Fitting a nanobody to a bacterial cold shock protein

This site on a bacterial cold shock protein posed a mixed chemical problem: aromatic rings lay exposed on its strands, bordered by charged loops. A binder had to cover a greasy surface while accommodating groups that prefer water.

Target sequence: MTTGTVKWFNADKGFGFIAPEDGSDDVFAHFSGINSGGFRSLNEGDKVEFEVQQGDRGLQATNISVIS

Starting nanobody: EVQLVESGGGLVQPGGSLRLSCAASGRTGDIILMAWYRQAPGKGRELVAGIFLGVEIFYADSVKGRFTISRDNAKNTLYLQMNSLRPEDTAVYYCVALLGDGGDGIDYFGDDGFYWGQGTLVTVSS

Predicted complex (target, then binder):
């Protein structure tokens, strides 16, 4: 698990980007990776916990939980 | 698959301007997001600006008011107009495209996911 801050998120399309606290690459976040029930969305500035899944073409955040 | 080719980088003095271009070819009709990342020496890649579906624009706080992103849909070319450049803007700038699955979904895994260009160097120094 790593922590970071939501840089931007589009609630209508369900995706955005997270800036990891450790200064590693900003990562893509899709609503399907958010761990909350009900409405799956993030807000700019949210502090989150997440895992980084490394794919062939880039990094994606998974198991995303808002902690602030 | 999509190929992305950046151009327009170079050396510029603080306060100066540059315009970056990114030409997209291949499965360009499936692109749902085009964006610019940058990587300063010794740092991770930072999202700078992006255009979702050609209409919704976002910027990193560090560049708001100075950079303008735009896209020419007919030419499948993404632009980044960089004004009031600062030494901290020095980085390799990458064009990025994310492909959808032809609907509202995003095919993030496998060959149709997230594509990167080769990068273009911008140096802001007196």
């Amino acid at each position: 698990m790593t922590t970071g801050t939501v840089k931007w998120f589009n609630a209508d399309k369900g995706f955005g980007f997270i800036a990891p606290e450790d200064g590693s690459d900003d990562v893509f976040a899709h609503f399907s990776g958010i761990n909350s029930g009900g409405f799956r969305s993030l807000n700019e500035g949210d502090k989150v916990e997440f895992e980084v899944q490394q794919g062939d073409r880039g990094l994606q955040a998974t198991n995303i939980s808002v902690i602030s | 698959e999509v190929q992305l080719v950046e151009s327009g980088g170079g050396l510029v003095q603080p306060g100066g301007s540059l315009r970056l271009s990114c030409a997209a070819s291949g499965r360009t009709g499936d692109i749902i997001l085009m964006a610019w990342y940058r990587q300063a020496p010794g740092k991770g890649r930072e999202l700078v600006a992006g255009i979702f579906l050609g209409v919704e624009i976002f910027y990193a706080d560090s560049v708001k008011g100075r950079f303008t992103i735009s896209r020419d849909n007919a030419k499948n070319t993404l632009y980044l107009q960089m004004n009031s450049l600062r030494p901290e803007d020095t980085a390799v700038y990458y064009c990025v495209a994310l492909l959808g699955d032809g609907g509202d979904g995003i095919d993030y895994f496998g060959d149709d996911g997230f594509y990167w260009g080769q990068g273009t160097l911008v140096t802001v120094s007196s």

All structures and binding effects described here came from computational prediction, not from experiments. Numbering runs sequentially along each chain rather than by an antibody scheme, and residues belong to the nanobody unless assigned to the target. Each step was made on, and compared with, the working design, the best up to that point.

1. Leucine in place of Phe52, in CDR2, was predicted to strengthen binding. Phenylalanine had rested against target Lys13 and Phe15; leucine kept both and also reached target Trp8 and Asn10, while Glu56 gained a hydrogen bond to that tryptophan. The smaller, branched side chain probably fitted this corner better, and it entered the working design.

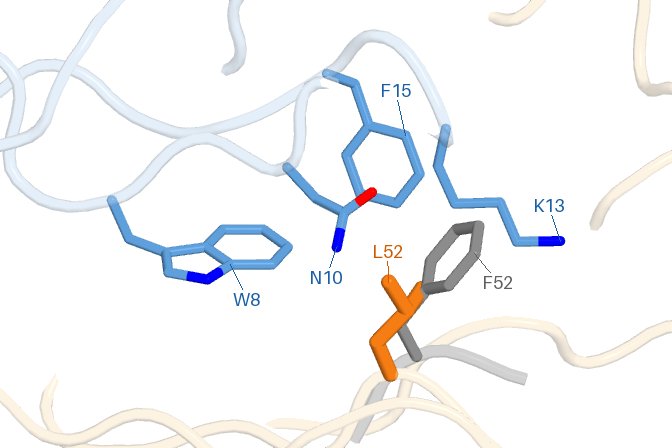
Leucine in place of Phe52 beside target Trp8, Asn10, Lys13 and Phe15, with the old side chain gray, the new one orange and target residues blue. The close-ups each come from a single predicted structure, whose polar contacts are dashed; only those that persist from model to model count as bonds in the text.

2. Valine in place of Leu52, asparagine in place of Val55 and tryptophan in place of Phe114 were predicted to destabilize the complex severely. Leu52 had covered its corner and Phe114 had touched target Phe17 and Phe28. No reliable binding arrangement emerged, so new contacts could not explain the loss.

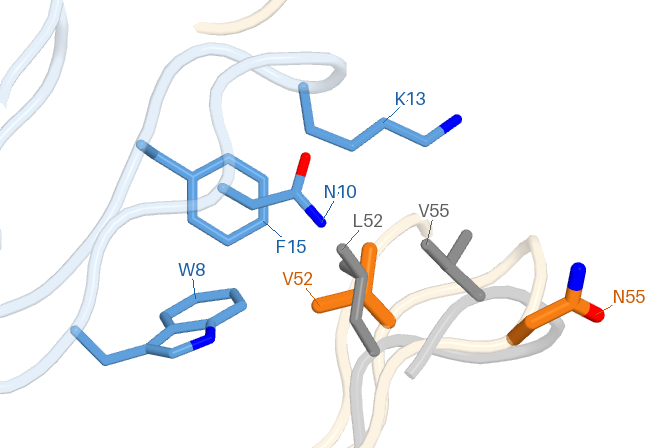
Valine at 52 and asparagine at 55, with target Trp8, Asn10, Lys13 and Phe15.

3. Alanine in place of Leu98, phenylalanine in place of Gly110 and histidine in place of Asp111, all in CDR3, gave a far poorer predicted binder. Leu98 had leaned on target Phe15, which alanine might not reach, but the variant's placement was too uncertain to tell.

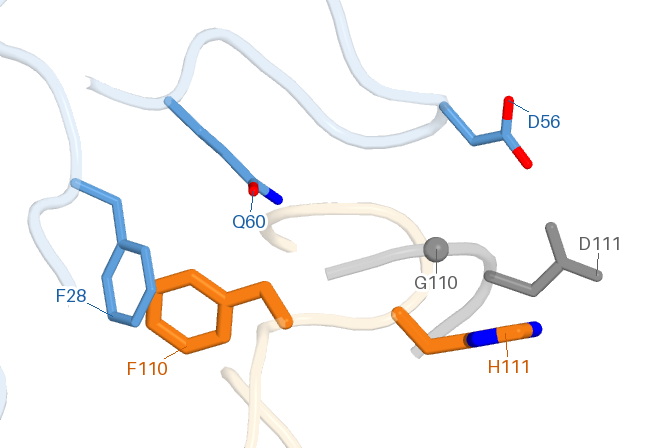
Phenylalanine at 110 and histidine at 111, laid onto the earlier pose near target Phe28, Asp56 and Gln60.

4. With arginine in place of Tyr108, glycine in place of Phe109, valine in place of Gly113 and threonine in place of Tyr115, the design greatly underperformed in silico. The three lost rings had met target Phe28, Gln60 and Arg57 respectively, and their successors made little or no contact. Stripping so much surface from CDR3 probably loosened its hold.

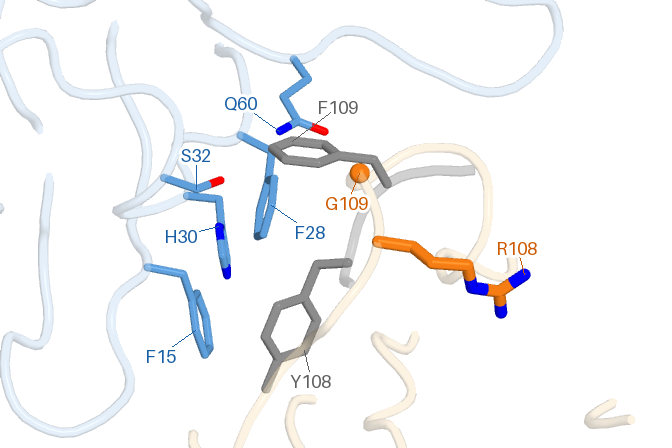
Arginine at 108 and glycine at 109, with target Phe28, His30 and Gln60.

5. Phenylalanine in place of Leu33, in CDR1, left predicted binding about unchanged. The ring kept target Trp8 and Phe15 and added target Phe17, but losses elsewhere, including the salt bridge from Arg45 to target Asp25, may have offset this. The working design kept leucine.

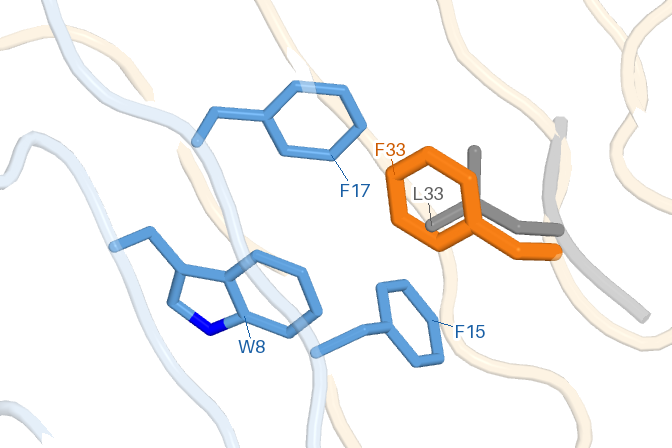
Phenylalanine in place of Leu33, with target Trp8, Phe15 and Phe17.

6. Aspartate in place of Glu56, tyrosine in place of both Phe58 and Phe109, and glutamate in place of Gly110 were predicted to weaken binding. Both tyrosines found new partners, but the shorter Asp56 lost target Trp8 while still hydrogen bonding to target Asn10. That reduced reach may have contributed, as may a lost salt bridge between Lys64 and target Glu44.

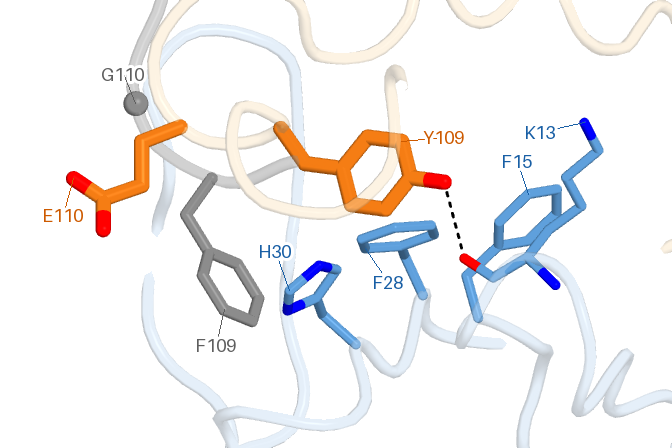
Tyrosine at 109 and glutamate at 110 with target Phe28 and His30, the old binder laid onto the new pose.

7. Leucine in place of both Phe58 and Phe109, with asparagine in place of Asp111, underperformed in silico. Leu58 still touched target Trp8, but Leu109 let go of target Gln60. Removing the acid near target Asp56 should have eased repulsion, though apparently too little to repay the lost packing.

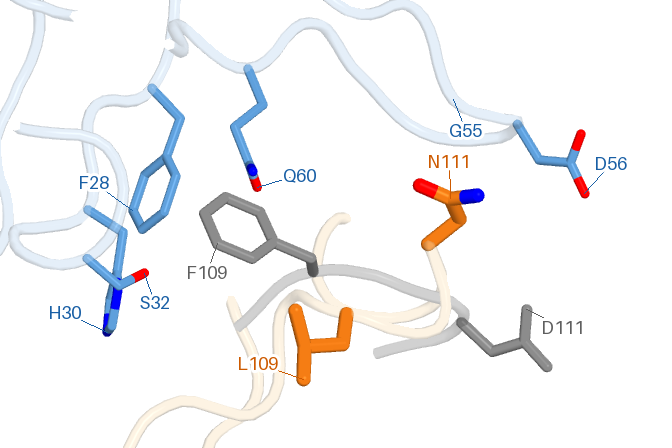
Leucine at 109 and asparagine at 111, with target Phe28, Asp56 and Gln60.

8. Phenylalanine in place of Leu33, tyrosine in place of both Phe58 and Gly113, and methionine in place of Phe114 were predicted to stabilize the complex. Where glycine had only grazed target Arg57, Tyr113 lay against it and target Phe28. Phe33 added target Phe17, Tyr58 added target Lys7, and Met114 kept its predecessor's partners. Broader coverage of the aromatic face was a plausible cause, although Phe33 alone had been neutral and no single replacement could be credited. All four were carried forward.

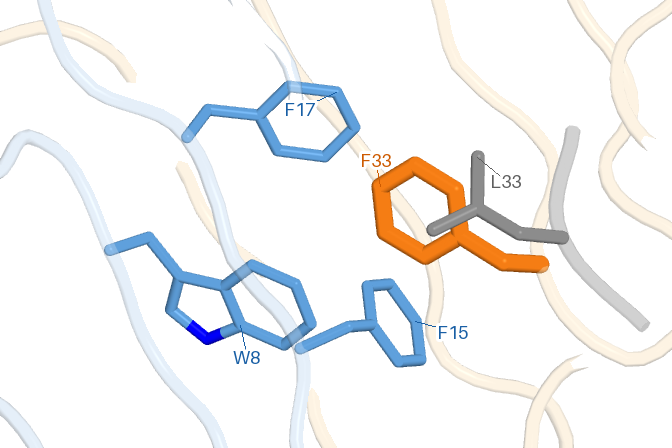
Phenylalanine in place of Leu33, shown with target Trp8, Phe15 and Phe17.

9. Proline in place of Tyr108 and threonine in place of both Phe109 and Gly110 produced a better predicted binder. Tyr108 had engaged target Phe28, His30, Arg57 and Gln60; proline kept only the histidine, and neither threonine made lasting contact. Ile106 gained a backbone hydrogen bond to target His30. Contacts alone explained the gain poorly, though proline and the loss of glycine may have stiffened the loop. All three joined the working design.

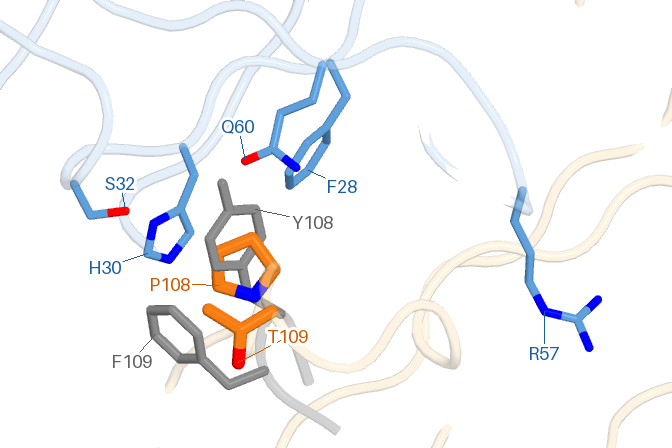
Proline at 108 and threonine at 109, with target Phe28, His30, Arg57 and Gln60.

10. Alanine in place of Ile32, aspartate in place of Leu52, leucine in place of Ile106 and phenylalanine in place of Tyr115 were predicted to weaken binding sharply. The first three positions all lost target Phe15, and Phe115 only brushed target Arg57. Uncovering that target ring while bringing a charge toward it was probably costly.

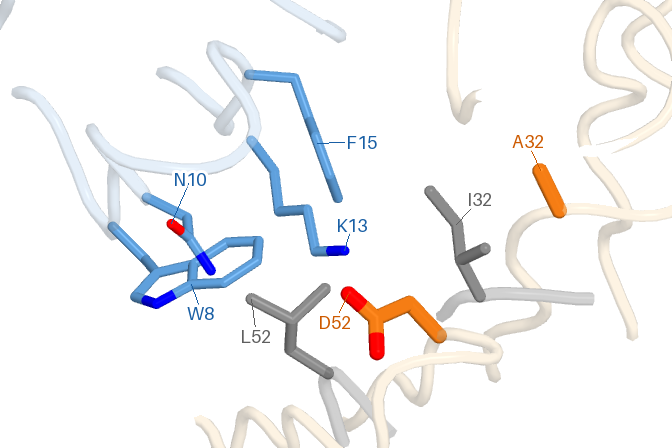
Aspartate at 52 and alanine at 32, with target Trp8, Lys13 and Phe15.

11. Glycine in place of Asp30, aspartate in place of both Leu53 and Pro108, and valine in place of Leu98 made a poorer predicted binder. Positions 30 and 53 had no stable contact before or after. Likelier causes lay in CDR3, where the shorter Val98 lost target Phe15 and Asp108 lost target His30.

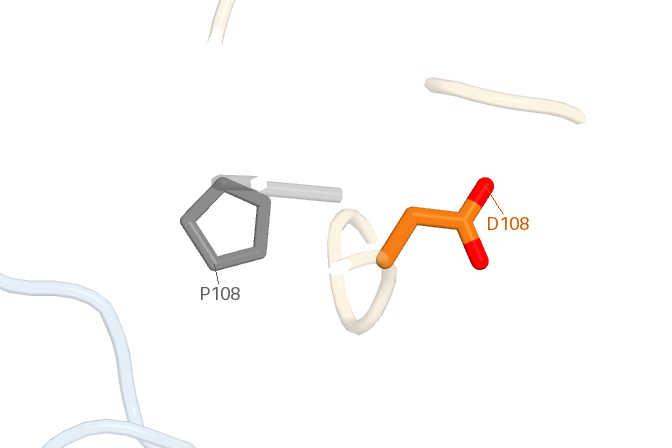
Aspartate in place of Pro108, the old binder laid onto the new pose, with no target residue near enough to draw.

12. Tryptophan in place of Ile106 was predicted to destabilize the complex. Isoleucine had nestled against target Phe15 and Phe28, its backbone bonded to target His30; tryptophan merely skimmed the histidine. Tyr113 also lost a hydrogen bond to target Gln60. A new salt bridge from Asp112 to target Arg57 did not compensate, and the large ring was probably too bulky here.

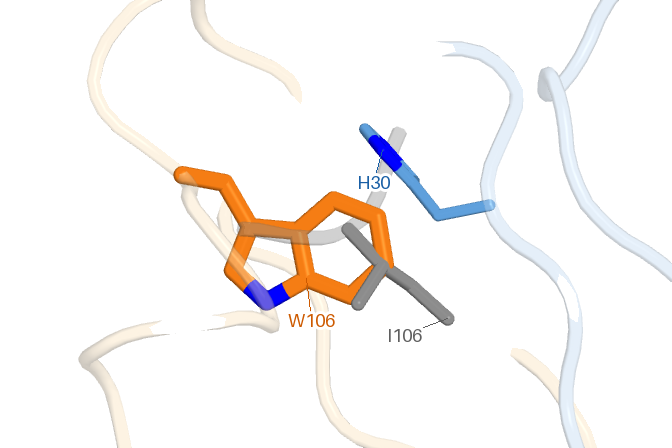
Tryptophan in place of Ile106 near target His30, the old binder laid onto the new pose.

13. A design with phenylalanine in place of Ile32, tryptophan in place of both Leu52 and Asp104, and leucine in place of Tyr113 underperformed badly in silico. Ile32 and Leu52 had shared target Phe15, so enlarging both may have crowded it. Without a dependable model of the complex, this remained conjecture.

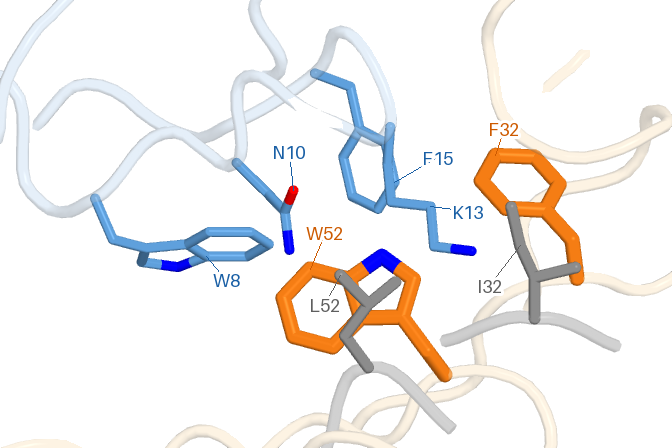
Tryptophan at 52 and phenylalanine at 32, with target Trp8, Lys13 and Phe15.

14. Tryptophan in place of Tyr58 made little difference to predicted binding. It covered target Lys7 and Trp8 as tyrosine had and added a hydrogen bond to the lysine's backbone, while Glu46 formed a salt bridge with the same lysine. Such polar bonds may gain little because they replace bonds to water. Tyrosine stayed.

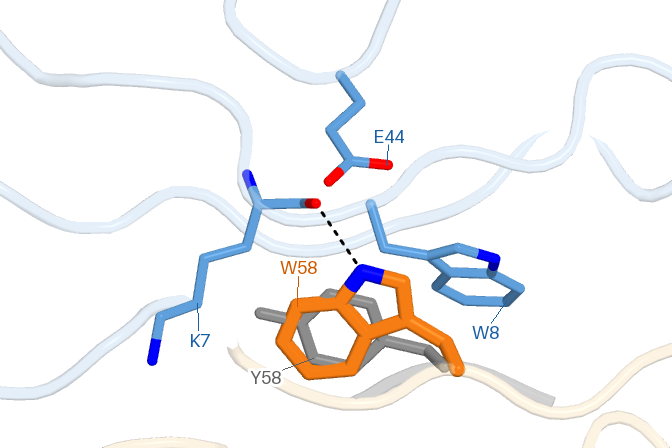
Tryptophan in place of Tyr58, with target Lys7, Trp8 and Glu44.

15. Serine in place of Leu52, tryptophan in place of Tyr58 and isoleucine in place of Leu98 were predicted to weaken binding greatly. Trp58 had been neutral alone, and Ile98 retained target Phe15 and Phe28. Suspicion therefore fell on small, polar Ser52, which held none of leucine's contacts.

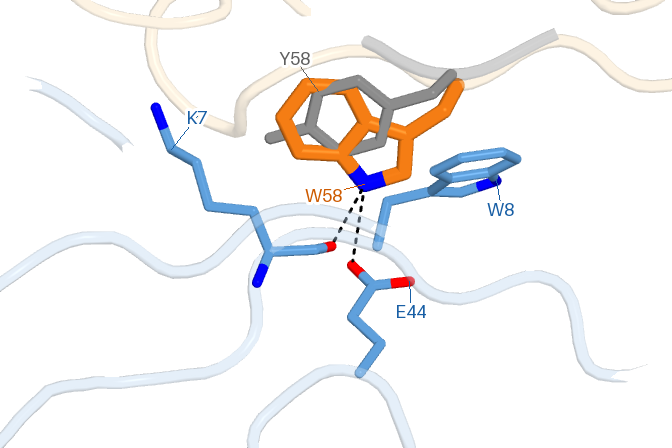
Tryptophan at 58, shown with target Lys7, Trp8 and Glu44.

16. Aspartate in place of both Gly29 and Ile106, with lysine in place of Asp111, yielded a poorer predicted binder. Position 29 stayed out of contact, while Asp106 left target Phe15, Phe28 and His30, plausibly because a carboxylate suits nonpolar rings poorly. Lys111 formed no salt bridge with target Asp56 and lost the backbone bond to target Arg57.

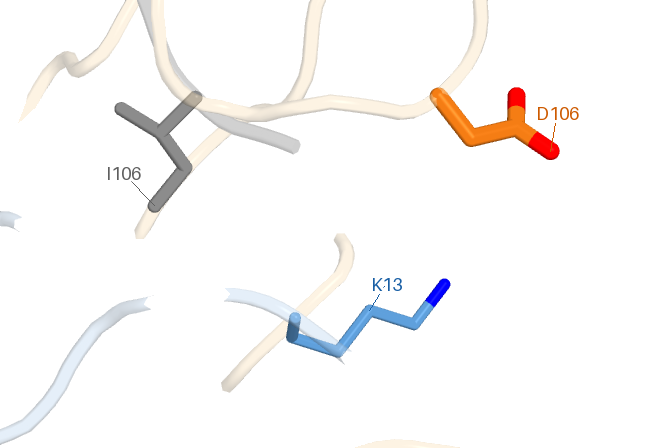
Aspartate in place of Ile106 near target Lys13, the old binder laid onto the new pose.

17. Threonine in place of Ile57, aspartate in place of Ile106, and leucine in place of both Asp112 and Met114 underperformed in silico. Leu112 picked up target Phe28 and His30, but positions 106, 113 and 114 all lost their packing against that phenylalanine. The new hydrophobic contact apparently could not stand in for the old ones.

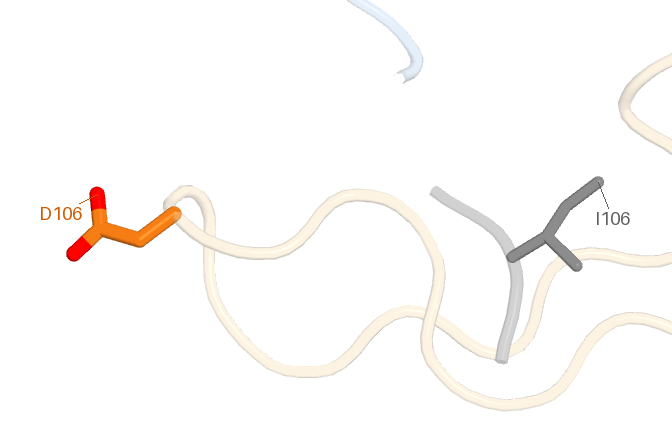
Aspartate at 106, the old binder laid onto the new pose, with no target residue within drawing range.

18. Glutamine in place of Asp104, serine in place of Pro108 and threonine in place of Asp111 were predicted to destabilize the complex. Ser108 traded packing on target His30 for a backbone hydrogen bond to target Gln60, which Tyr113 released. Thr111 bonded to the backbone of target Arg57 but left target Asp56. These polar contacts seemingly did not repay the lost packing.

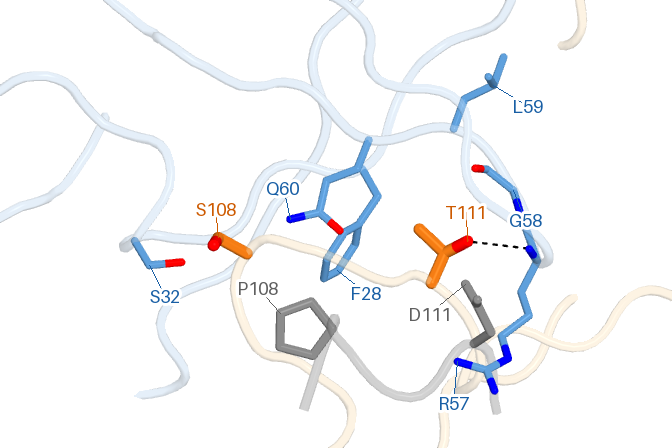
Serine at 108 and threonine at 111 with target Phe28, Arg57 and Gln60, the old binder laid onto the new pose.

19. Serine in place of Gly29, isoleucine in place of Leu98, aspartate in place of Ile106 and lysine in place of Asp111 were predicted to weaken binding. Ile98 again kept its partners, but Asp106 abandoned the target's rings, Lys111 disengaged and Tyr113 lost target Phe28 and Gln60. New bonds from Asp107 and Pro108 to target His30 apparently fell short of compensating.

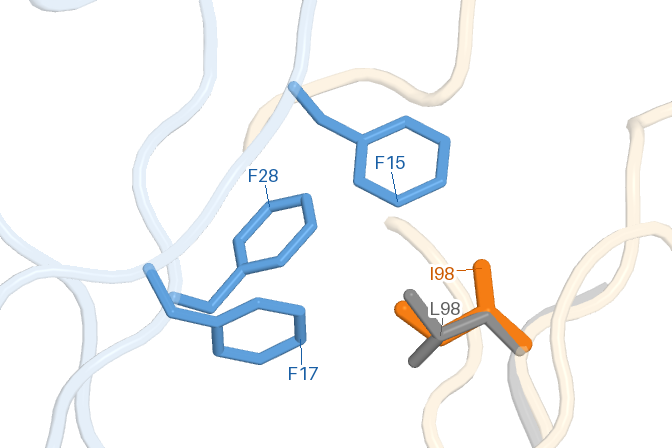
Isoleucine in place of Leu98, with target Phe15, Phe17 and Phe28.

The best design overall was the working design from step 9, carrying Phe33, Leu52, Tyr58, Pro108, Thr109, Thr110, Tyr113 and Met114. It was a far better predicted binder than the start, although its interface was modelled with only moderate confidence.

Final sequence: EVQLVESGGGLVQPGGSLRLSCAASGRTGDIIFMAWYRQAPGKGRELVAGILLGVEIYYADSVKGRFTISRDNAKNTLYLQMNSLRPEDTAVYYCVALLGDGGDGIDPTTDDYMYWGQGTLVTVSS

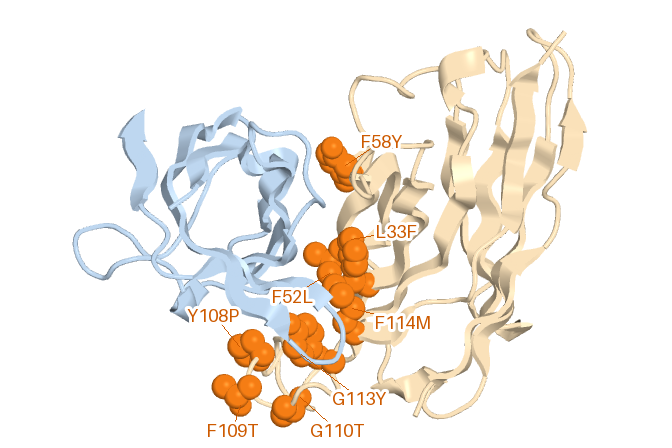
The final complex, with the target pale blue, the binder pale orange and side chains that differ from the start as orange spheres.

The predictions favored a fitted hydrophobic cover over target Trp8, Phe15, Phe17 and Phe28. Medium-sized aliphatic side chains suited positions 52 and 106, where single replacements supported leucine and isoleucine respectively. Evidence from combined replacements favored leucine at 98, proline at 108 against target His30, and Tyr113 with Met114 against target Phe28. Position 33 accepted leucine or phenylalanine, and position 58 tyrosine or tryptophan. Around this core, Glu56 hydrogen bonded to target Trp8, Tyr115 lay against target Arg57, and framework residues Gly44, Arg45 and Leu47 made backbone bonds to the target's acidic loop.

The predictions disfavored tryptophan at 106, along with combinations that shrank, enlarged or charged Leu52, put aspartate at 106 or stripped several rings from CDR3 in favor of arginine, glycine and threonine. Extra hydrogen bonds and salt bridges were not enough by themselves to improve predicted binding, especially when the target's aromatic rings were left less well covered.